Target, a DUF3601 domain-containing protein from Bacteroidota: MAAVQTLTPGQRYCVVREFIDYDGQMHSVGETWVFEHTNFVPYEDGLTLHVSAGGLPLVYRLQWRPEQQAALIENFTTFVAAC

Starting nanobody, numbered sequentially along its chain: EVQLVESGGGLVQPGGSLRLSCAASGGTSTRYNMGWFRQAPGKEREFVAAIGVSSGSTAYADSVKGRFTISADNSKNTAYLQMNSLKPEDTAVYYCAKSSNPLGWDWGQGTLVTVSS

Modelled complex:
Amino acid sequence: MAAVQTLTPGQRYCVVREFIDYDGQMHSVGETWVFEHTNFVPYEDGLTLHVSAGGLPLVYRLQWRPEQQAALIENFTTFVAAC
Amino acid sequence: EVQLVESGGGLVQPGGSLRLSCAASGGTSTRYNMGWFRQAPGKEREFVAAIGVSSGSTAYADSVKGRFTISADNSKNTAYLQMNSLKPEDTAVYYCAKSSNPLGWDWGQGTLVTVSS
């Protein structure tokens, strides 16, 4: 399905399936933010998700590896939905 | 393996109410999320509501917030969508969805809701 790169900048999204990011933080159903962009960090296969909530910038870390968040990154549109 | 059966759709006047049910069978874990999506003729399927089964946390599309309420009865593997203050733009086929694994949603067959004078 669609990866995180297919999200629309400036669009508000809600978490519709819970997930855990690289830092172990739980993102529960109902969490919401405005998507800004992603950034890829080559040496660690890192991908940072840049969003804003209540006007405050937030950054969530993911790792593009099978044992970490590759499935999440590659199927991200099943975890969040425009709301 | 997972089967989802929606019910409760029908014809209702604007301002009316309807309650949809989605009974799930099959699957192995109670660690899942349930949701409702809808598709109007000629449009893409859109998100309506979701509930985290373990946490009870909910999410709603802005277009239905304050009017629709999702709930779940874990003992029956059933999700409900209470739809109040219905508008003609709510007319759509409503699909129940269950996340049984991280790769995607399992979908029901859909139930038609028509809001018309």

All structures and binding effects here are computed rather than measured, and could be mistaken.

Problem: Does P102G, in CDR3, make the nanobody less sticky toward the target in prediction?

Solution: Yes, it is predicted to be far less sticky. Binder Pro102 forms a backbone hydrogen bond with target Arg17, but with glycine no reliable complex emerges. Glycine can make the same bond, so the likelier cost is a floppier loop. The starting design remains the parent sequence.

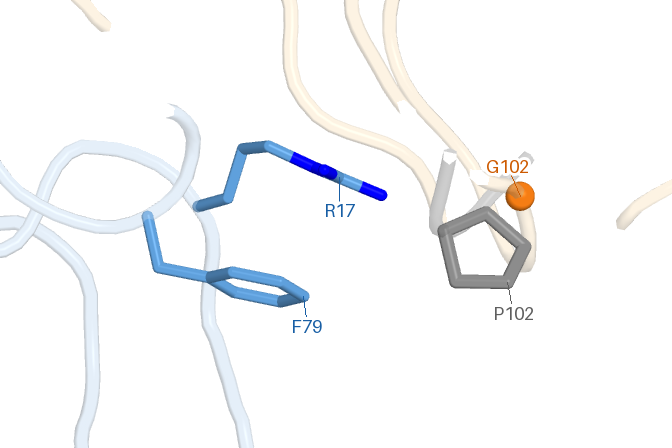
P102G near target Arg17 and Phe79, with the old side chain gray, the new one orange and target residues blue. Here and below, any dashes link polar atoms that lie close in one sampled model; the text follows the consensus of the predictions, so the two can differ.

Problem: The claim is that P102L/G104V improves predicted binding over the parent sequence. Agree or disagree?

Solution: Disagree; predicted binding is much worse. Both CDR3 positions originally hydrogen-bond through the backbone to target Arg17, and the variant has no dependable pose. Leucine removes proline's constraint and valine restricts a backbone that glycine leaves free, so either could distort the loop.

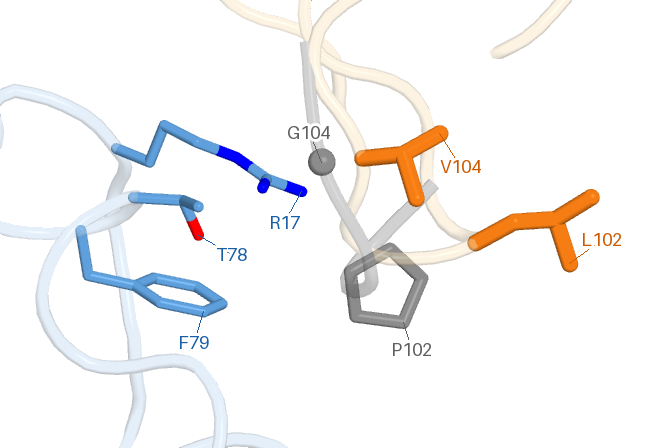
P102L/G104V overlaid on the parent pose, near target Arg17, Thr78 and Phe79.

Problem: How does G52R/L103G stack up against the parent sequence on predicted binding?

Solution: Far behind it, with no convincing placement on the target. Binder Gly52 in CDR2 originally grazes target Val29, while Leu103 in CDR3 lies lightly against target Arg17, Ala71, Asn75 and Thr78. Arginine may crowd the first site, or glycine may loosen the second.

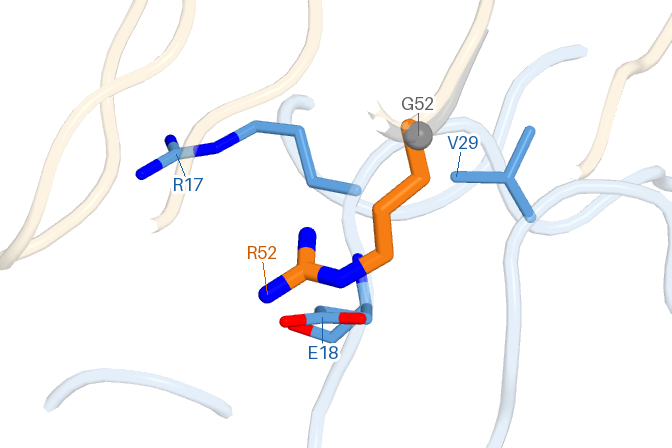
G52R overlaid on the parent pose, near target Arg17, Glu18 and Val29.

Problem: Tag the predicted binding of G52S/P102E as better, worse or a tie.

Solution: Better. Where glycine only brushes target Val29, binder Ser52 packs against it and hydrogen-bonds to target Glu18, a plausible benefit of a small hydroxyl side chain. Binder Glu102 rests against target Ala71, replacing proline's backbone bond to Arg17. Neither mutation can be credited separately, and both enter the new parent sequence.

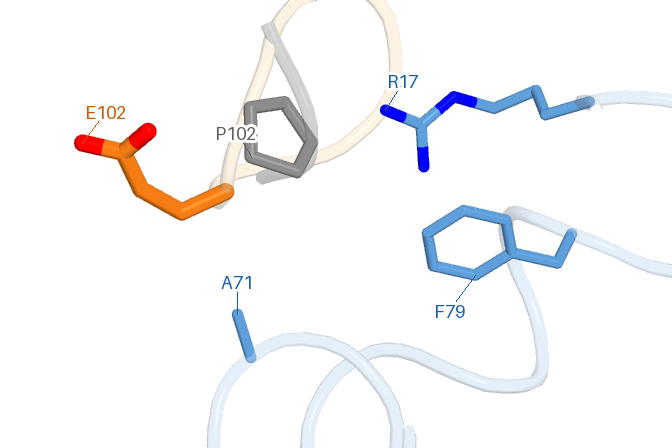
P102E near target Arg17, Ala71 and Phe79.

Problem: With N33Q, in CDR1, is the binder predicted to become less sticky?

Solution: No, stickier. In the parent sequence, binder Asn33 only skims target Val16, Arg17, Glu18 and Val29. Glutamine packs against the last three and hydrogen-bonds to the Glu18 backbone, probably because its extra methylene brings the amide within reach. Binder Arg31 also gains a salt bridge with Glu18. N33Q is carried forward.

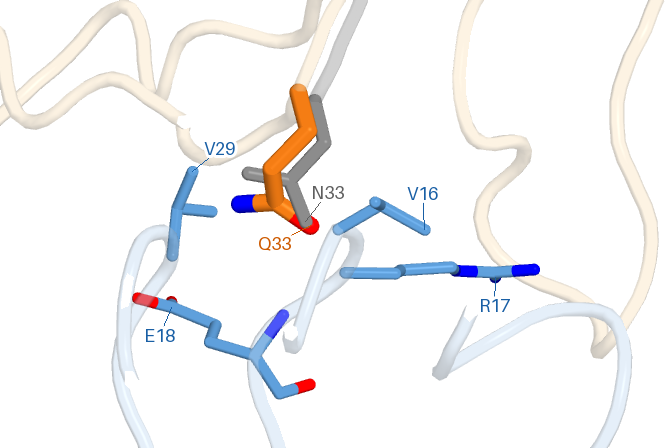
N33Q near target Val16, Arg17, Glu18 and Val29.

Problem: E102P/L103F is claimed to be a better predicted binder than the parent sequence. Agree or disagree?

Solution: Agree, it is predicted to bind better. In the current parent, binder Glu102 and Leu103 both make backbone hydrogen bonds to target Arg17, and Leu103 also bonds to Thr78 and packs against Ala71, Asn75 and Phe79. Afterward, Pro102 makes only light contacts and Phe103 rests on Asn75. These sparser contacts do not explain the gain, though proline may stiffen the loop. The parent sequence now carries G52S/N33Q/L103F, with proline restored at 102.

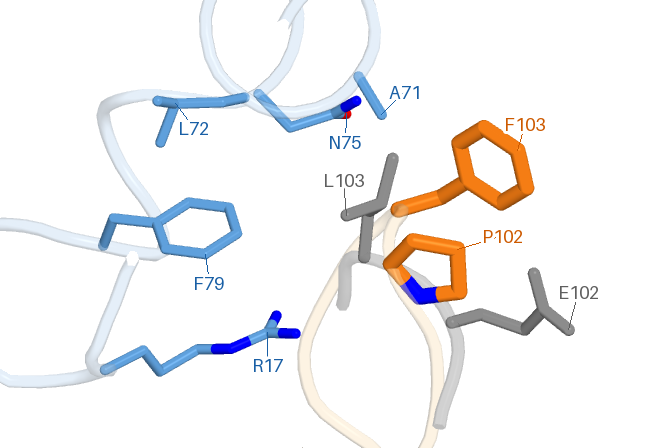
E102P/L103F near target Arg17, Ala71, Leu72, Asn75 and Phe79.

Problem: Where does W105A stand against the parent sequence on predicted binding?

Solution: Far behind it. Binder Trp105 in CDR3 lies against target Val16, Arg17 and Thr78 and hydrogen-bonds to the Thr78 backbone. Alanine offers neither the broad ring nor its NH donor, which probably explains why no credible complex remains.

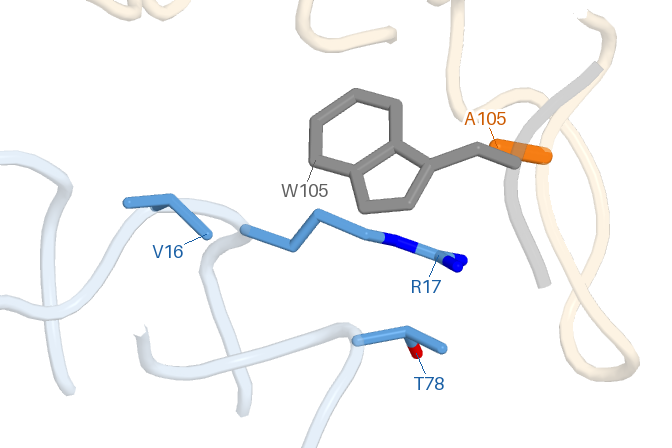
W105A overlaid on the parent pose, near target Val16, Arg17 and Thr78.

Problem: Is A59G/N101Q better, worse or a tie in predicted binding?

Solution: Worse. In CDR2, binder Ala59 lightly touches target Cys14, Val15, Val29 and Gly30, whereas glycine reaches only the last two. In CDR3, Gln101 loses the backbone hydrogen bond that Asn101 makes with target Arg17. Binder Ser100 and Pro102 pick up such bonds, but Gln33 no longer packs against target Val29. The rearrangement apparently fails to compensate, and the parent sequence stays.

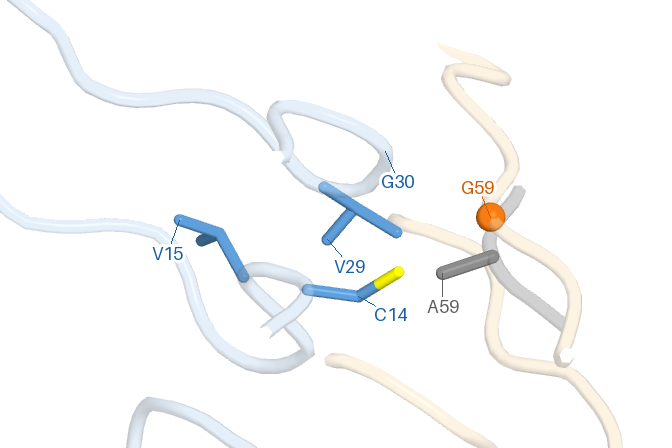
A59G near target Cys14, Val15, Val29 and Gly30.

Problem: Does R31Y/G104P leave the binder less sticky in prediction?

Solution: Yes, far less sticky. Uncharged tyrosine cannot keep binder Arg31's salt bridge with target Glu18, and Pro104 loses glycine's backbone hydrogen bond to target Arg17. The modelled pose shifts, separating binder Gln33 from target Val29 and breaking the framework salt bridge between binder Asp62 and target Arg12. Binder Lys65 moves away from the like-charged Arg12, but any relief is evidently insufficient.

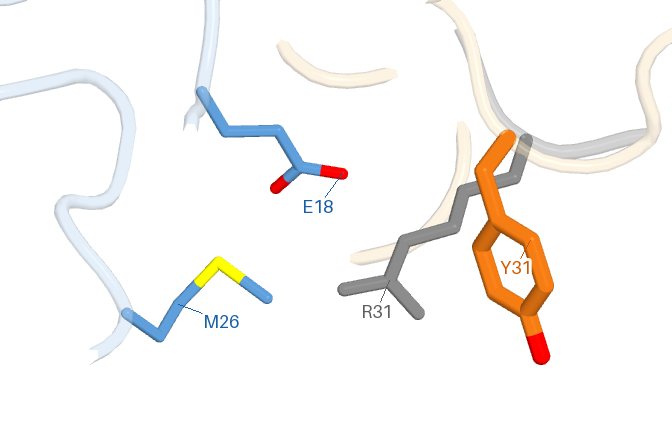
R31Y near target Glu18 and Met26.

Problem: S99R/P102K is said to beat the parent sequence on predicted binding. Agree or disagree?

Solution: Disagree; it fares much worse and yields no trustworthy pose. Binder Ser99 packs against target Arg17, and Pro102 sits lightly against Arg17, Ala71, Asn75 and Phe79. Two long, positive side chains beside that arginine could cause repulsion or crowding, and the proline constraint is lost too.

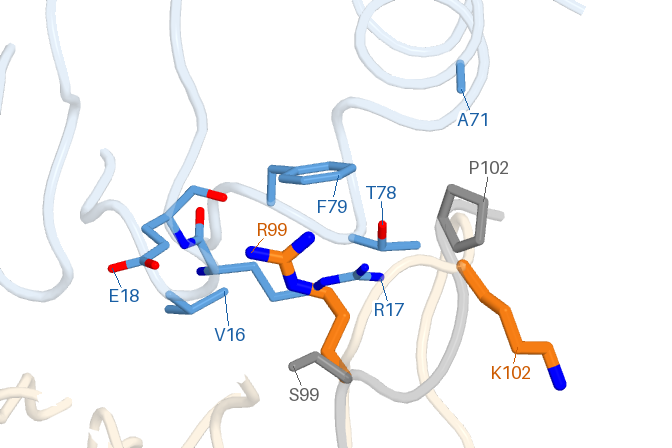
S99R/P102K overlaid on the parent pose, near target Val16, Arg17, Glu18, Ala71, Thr78 and Phe79.

Problem: How does S52T/G104F compare with the parent sequence on predicted binding?

Solution: It falls far behind, without a reliable pose. The mutations affect binder Ser52, which packs against target Val29, and Gly104, whose backbone bonds to target Arg17. Threonine adds just a methyl group, so the phenyl ring replacing glycine is the stronger suspect.

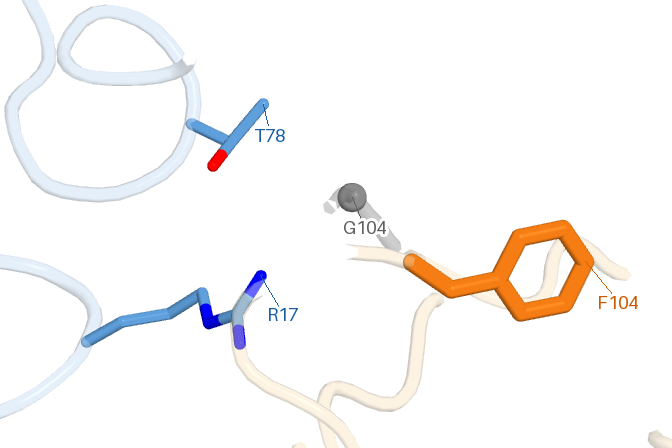
G104F overlaid on the parent pose, near target Arg17 and Thr78.

Problem: Tag S52T alone as better, worse or a tie in predicted binding.

Solution: A tie. Binder Thr52 only grazes target Glu18 and Val29, and binder Ser57 also loses its packing against Val29. In apparent compensation, binder Arg31 packs against Glu18 and Pro102 against target Ala71. This points to G104F as the main problem in the previous design. The parent sequence keeps Ser52.

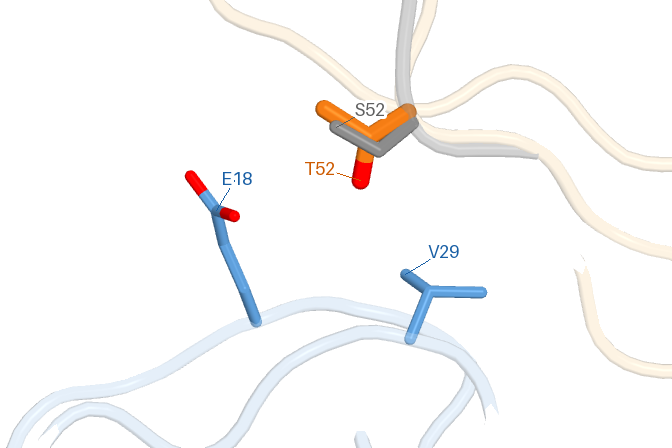
S52T near target Glu18 and Val29.

Problem: Is S57I/G104P expected to make the binder less sticky?

Solution: Yes, far less sticky in prediction. Although larger and more hydrophobic, isoleucine at CDR2 position 57 touches target Val29 less than serine does. Pro104 again loses the backbone bond to target Arg17, and new packing between binder Phe103 and target Ala71 does not rescue the design. Every replacement of Gly104 so far accompanies a large drop, suggesting a need for glycine, although none is tested alone.

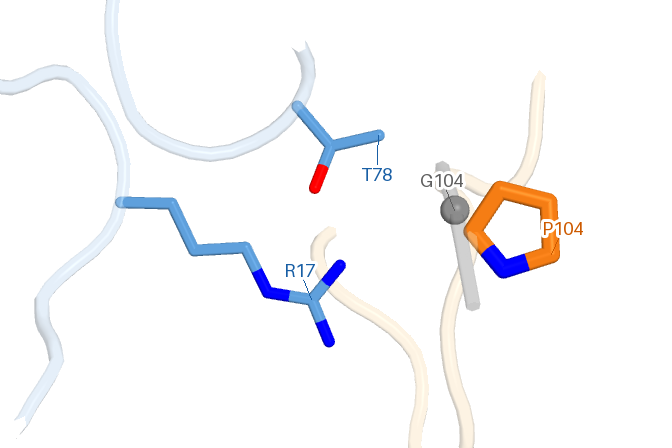
G104P near target Arg17 and Thr78.

Problem: The claim is that N101H/W105Y is predicted to outperform the parent sequence. Agree or disagree?

Solution: Disagree; predicted binding is much worse, with no dependable complex. The pair alters both binder Asn101, whose backbone bonds to target Arg17, and Trp105, which covers target Val16, Arg17 and Thr78. This design alone cannot show which matters more.

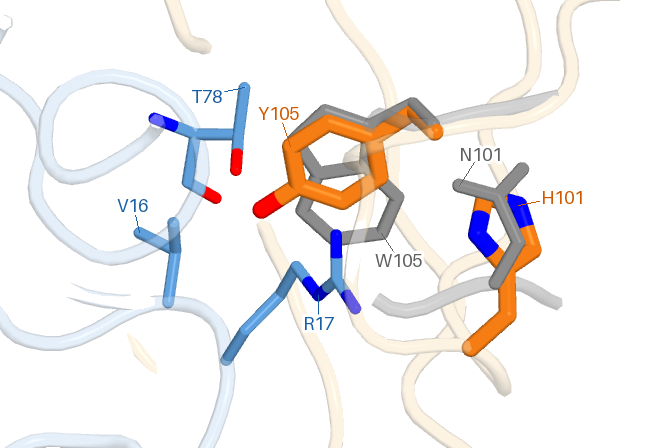
N101H/W105Y overlaid on the parent pose, near target Val16, Arg17 and Thr78.

Problem: How does W105Y alone stack up against the parent sequence on predicted binding?

Solution: Far behind it, again without a convincing pose, so this mutation suffices for such a drop. Tyrosine is aromatic, but its smaller ring and differently placed donor probably cannot reproduce tryptophan's packing and its hydrogen bond to the backbone of target Thr78.

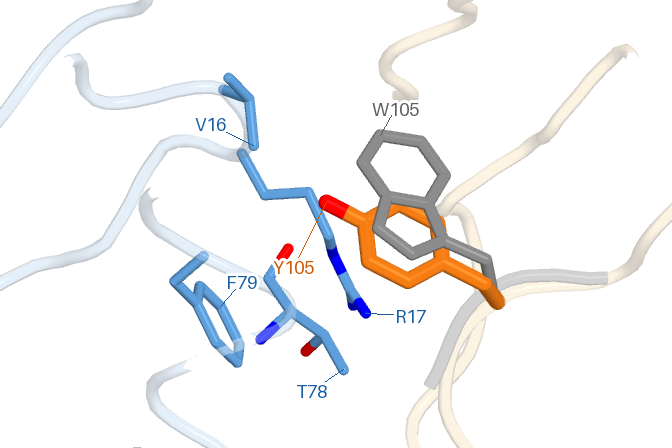
W105Y overlaid on the parent pose, near target Val16, Arg17, Thr78 and Phe79.

Problem: Which tag fits the predicted binding of N101G/W105L: better, worse or tie?

Solution: Worse, by a wide margin, and no reliable pose appears. Leucine is hydrophobic but lacks tryptophan's flat surface and its donor for target Thr78. Glycine at 101 may also loosen the backbone facing target Arg17, though the other results at 105 suggest that losing tryptophan is enough.

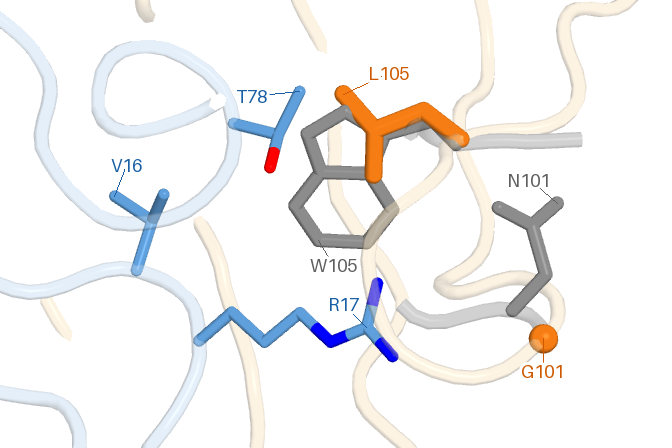
N101G/W105L near target Val16, Arg17 and Thr78.

Problem: With Q33N, does the binder become less sticky in prediction?

Solution: Yes, far less sticky. Binder Asn33 still packs against target Arg17 but loses glutamine's contacts with Glu18 and Val29, including the hydrogen bond to the Glu18 backbone. The amide is the same, so reach seems decisive. The parent sequence keeps Gln33.

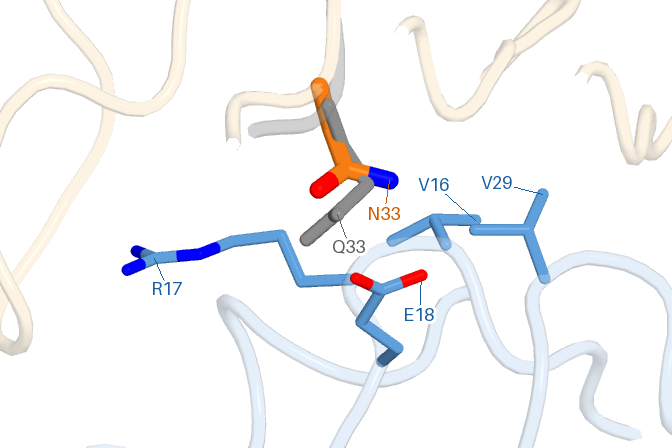
Q33N near target Val16, Arg17, Glu18 and Val29.

The best design overall carries N33Q/G52S/L103F, has a confidently modelled interface and is predicted to bind far better than the start: EVQLVESGGGLVQPGGSLRLSCAASGGTSTRYQMGWFRQAPGKEREFVAAISVSSGSTAYADSVKGRFTISADNSKNTAYLQMNSLKPEDTAVYYCAKSSNPFGWDWGQGTLVTVSS

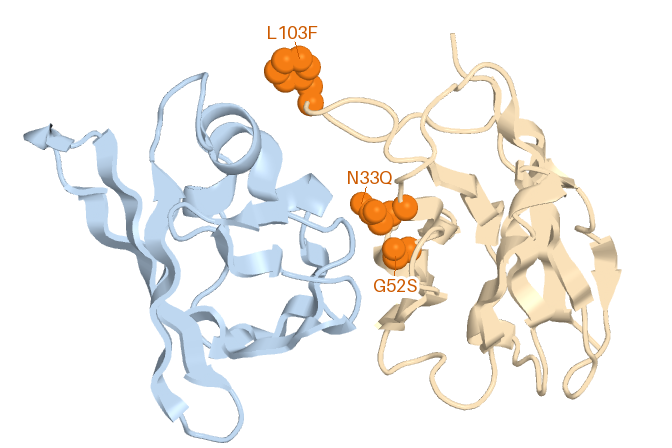
The final complex, with the target pale blue, the binder pale orange and side chains that differ from the start as orange spheres.

The predictions favor a binder whose CDR3 fits around target Arg17, with Ser99 packing against it and the backbones of Asn101 and Gly104 hydrogen-bonding to it. Binder position 105 needs tryptophan to span target Val16, Arg17 and Thr78; alanine and tyrosine each fare badly alone. Binder Pro102 and Phe103, the latter against target Asn75, are favored as a pair.

Around target Glu18 and Val29, the predictions favor glutamine's reach at binder position 33, a small hydroxyl side chain at 52, and retention of Ser57 and the Arg31 salt bridge. The modelled interface also uses positions never varied: binder Phe47 against target Val16, Ala81 and Cys83, binder Ala50 against Val16, and binder Asp62 paired with target Arg12 and the Cys83 backbone.

The predictions argue against replacing Trp105, shortening Gln33 or putting glycine at 102. Less certainly, because the evidence comes from paired mutations, they also disfavor replacing Gly104 or placing long, positive side chains near target Arg17.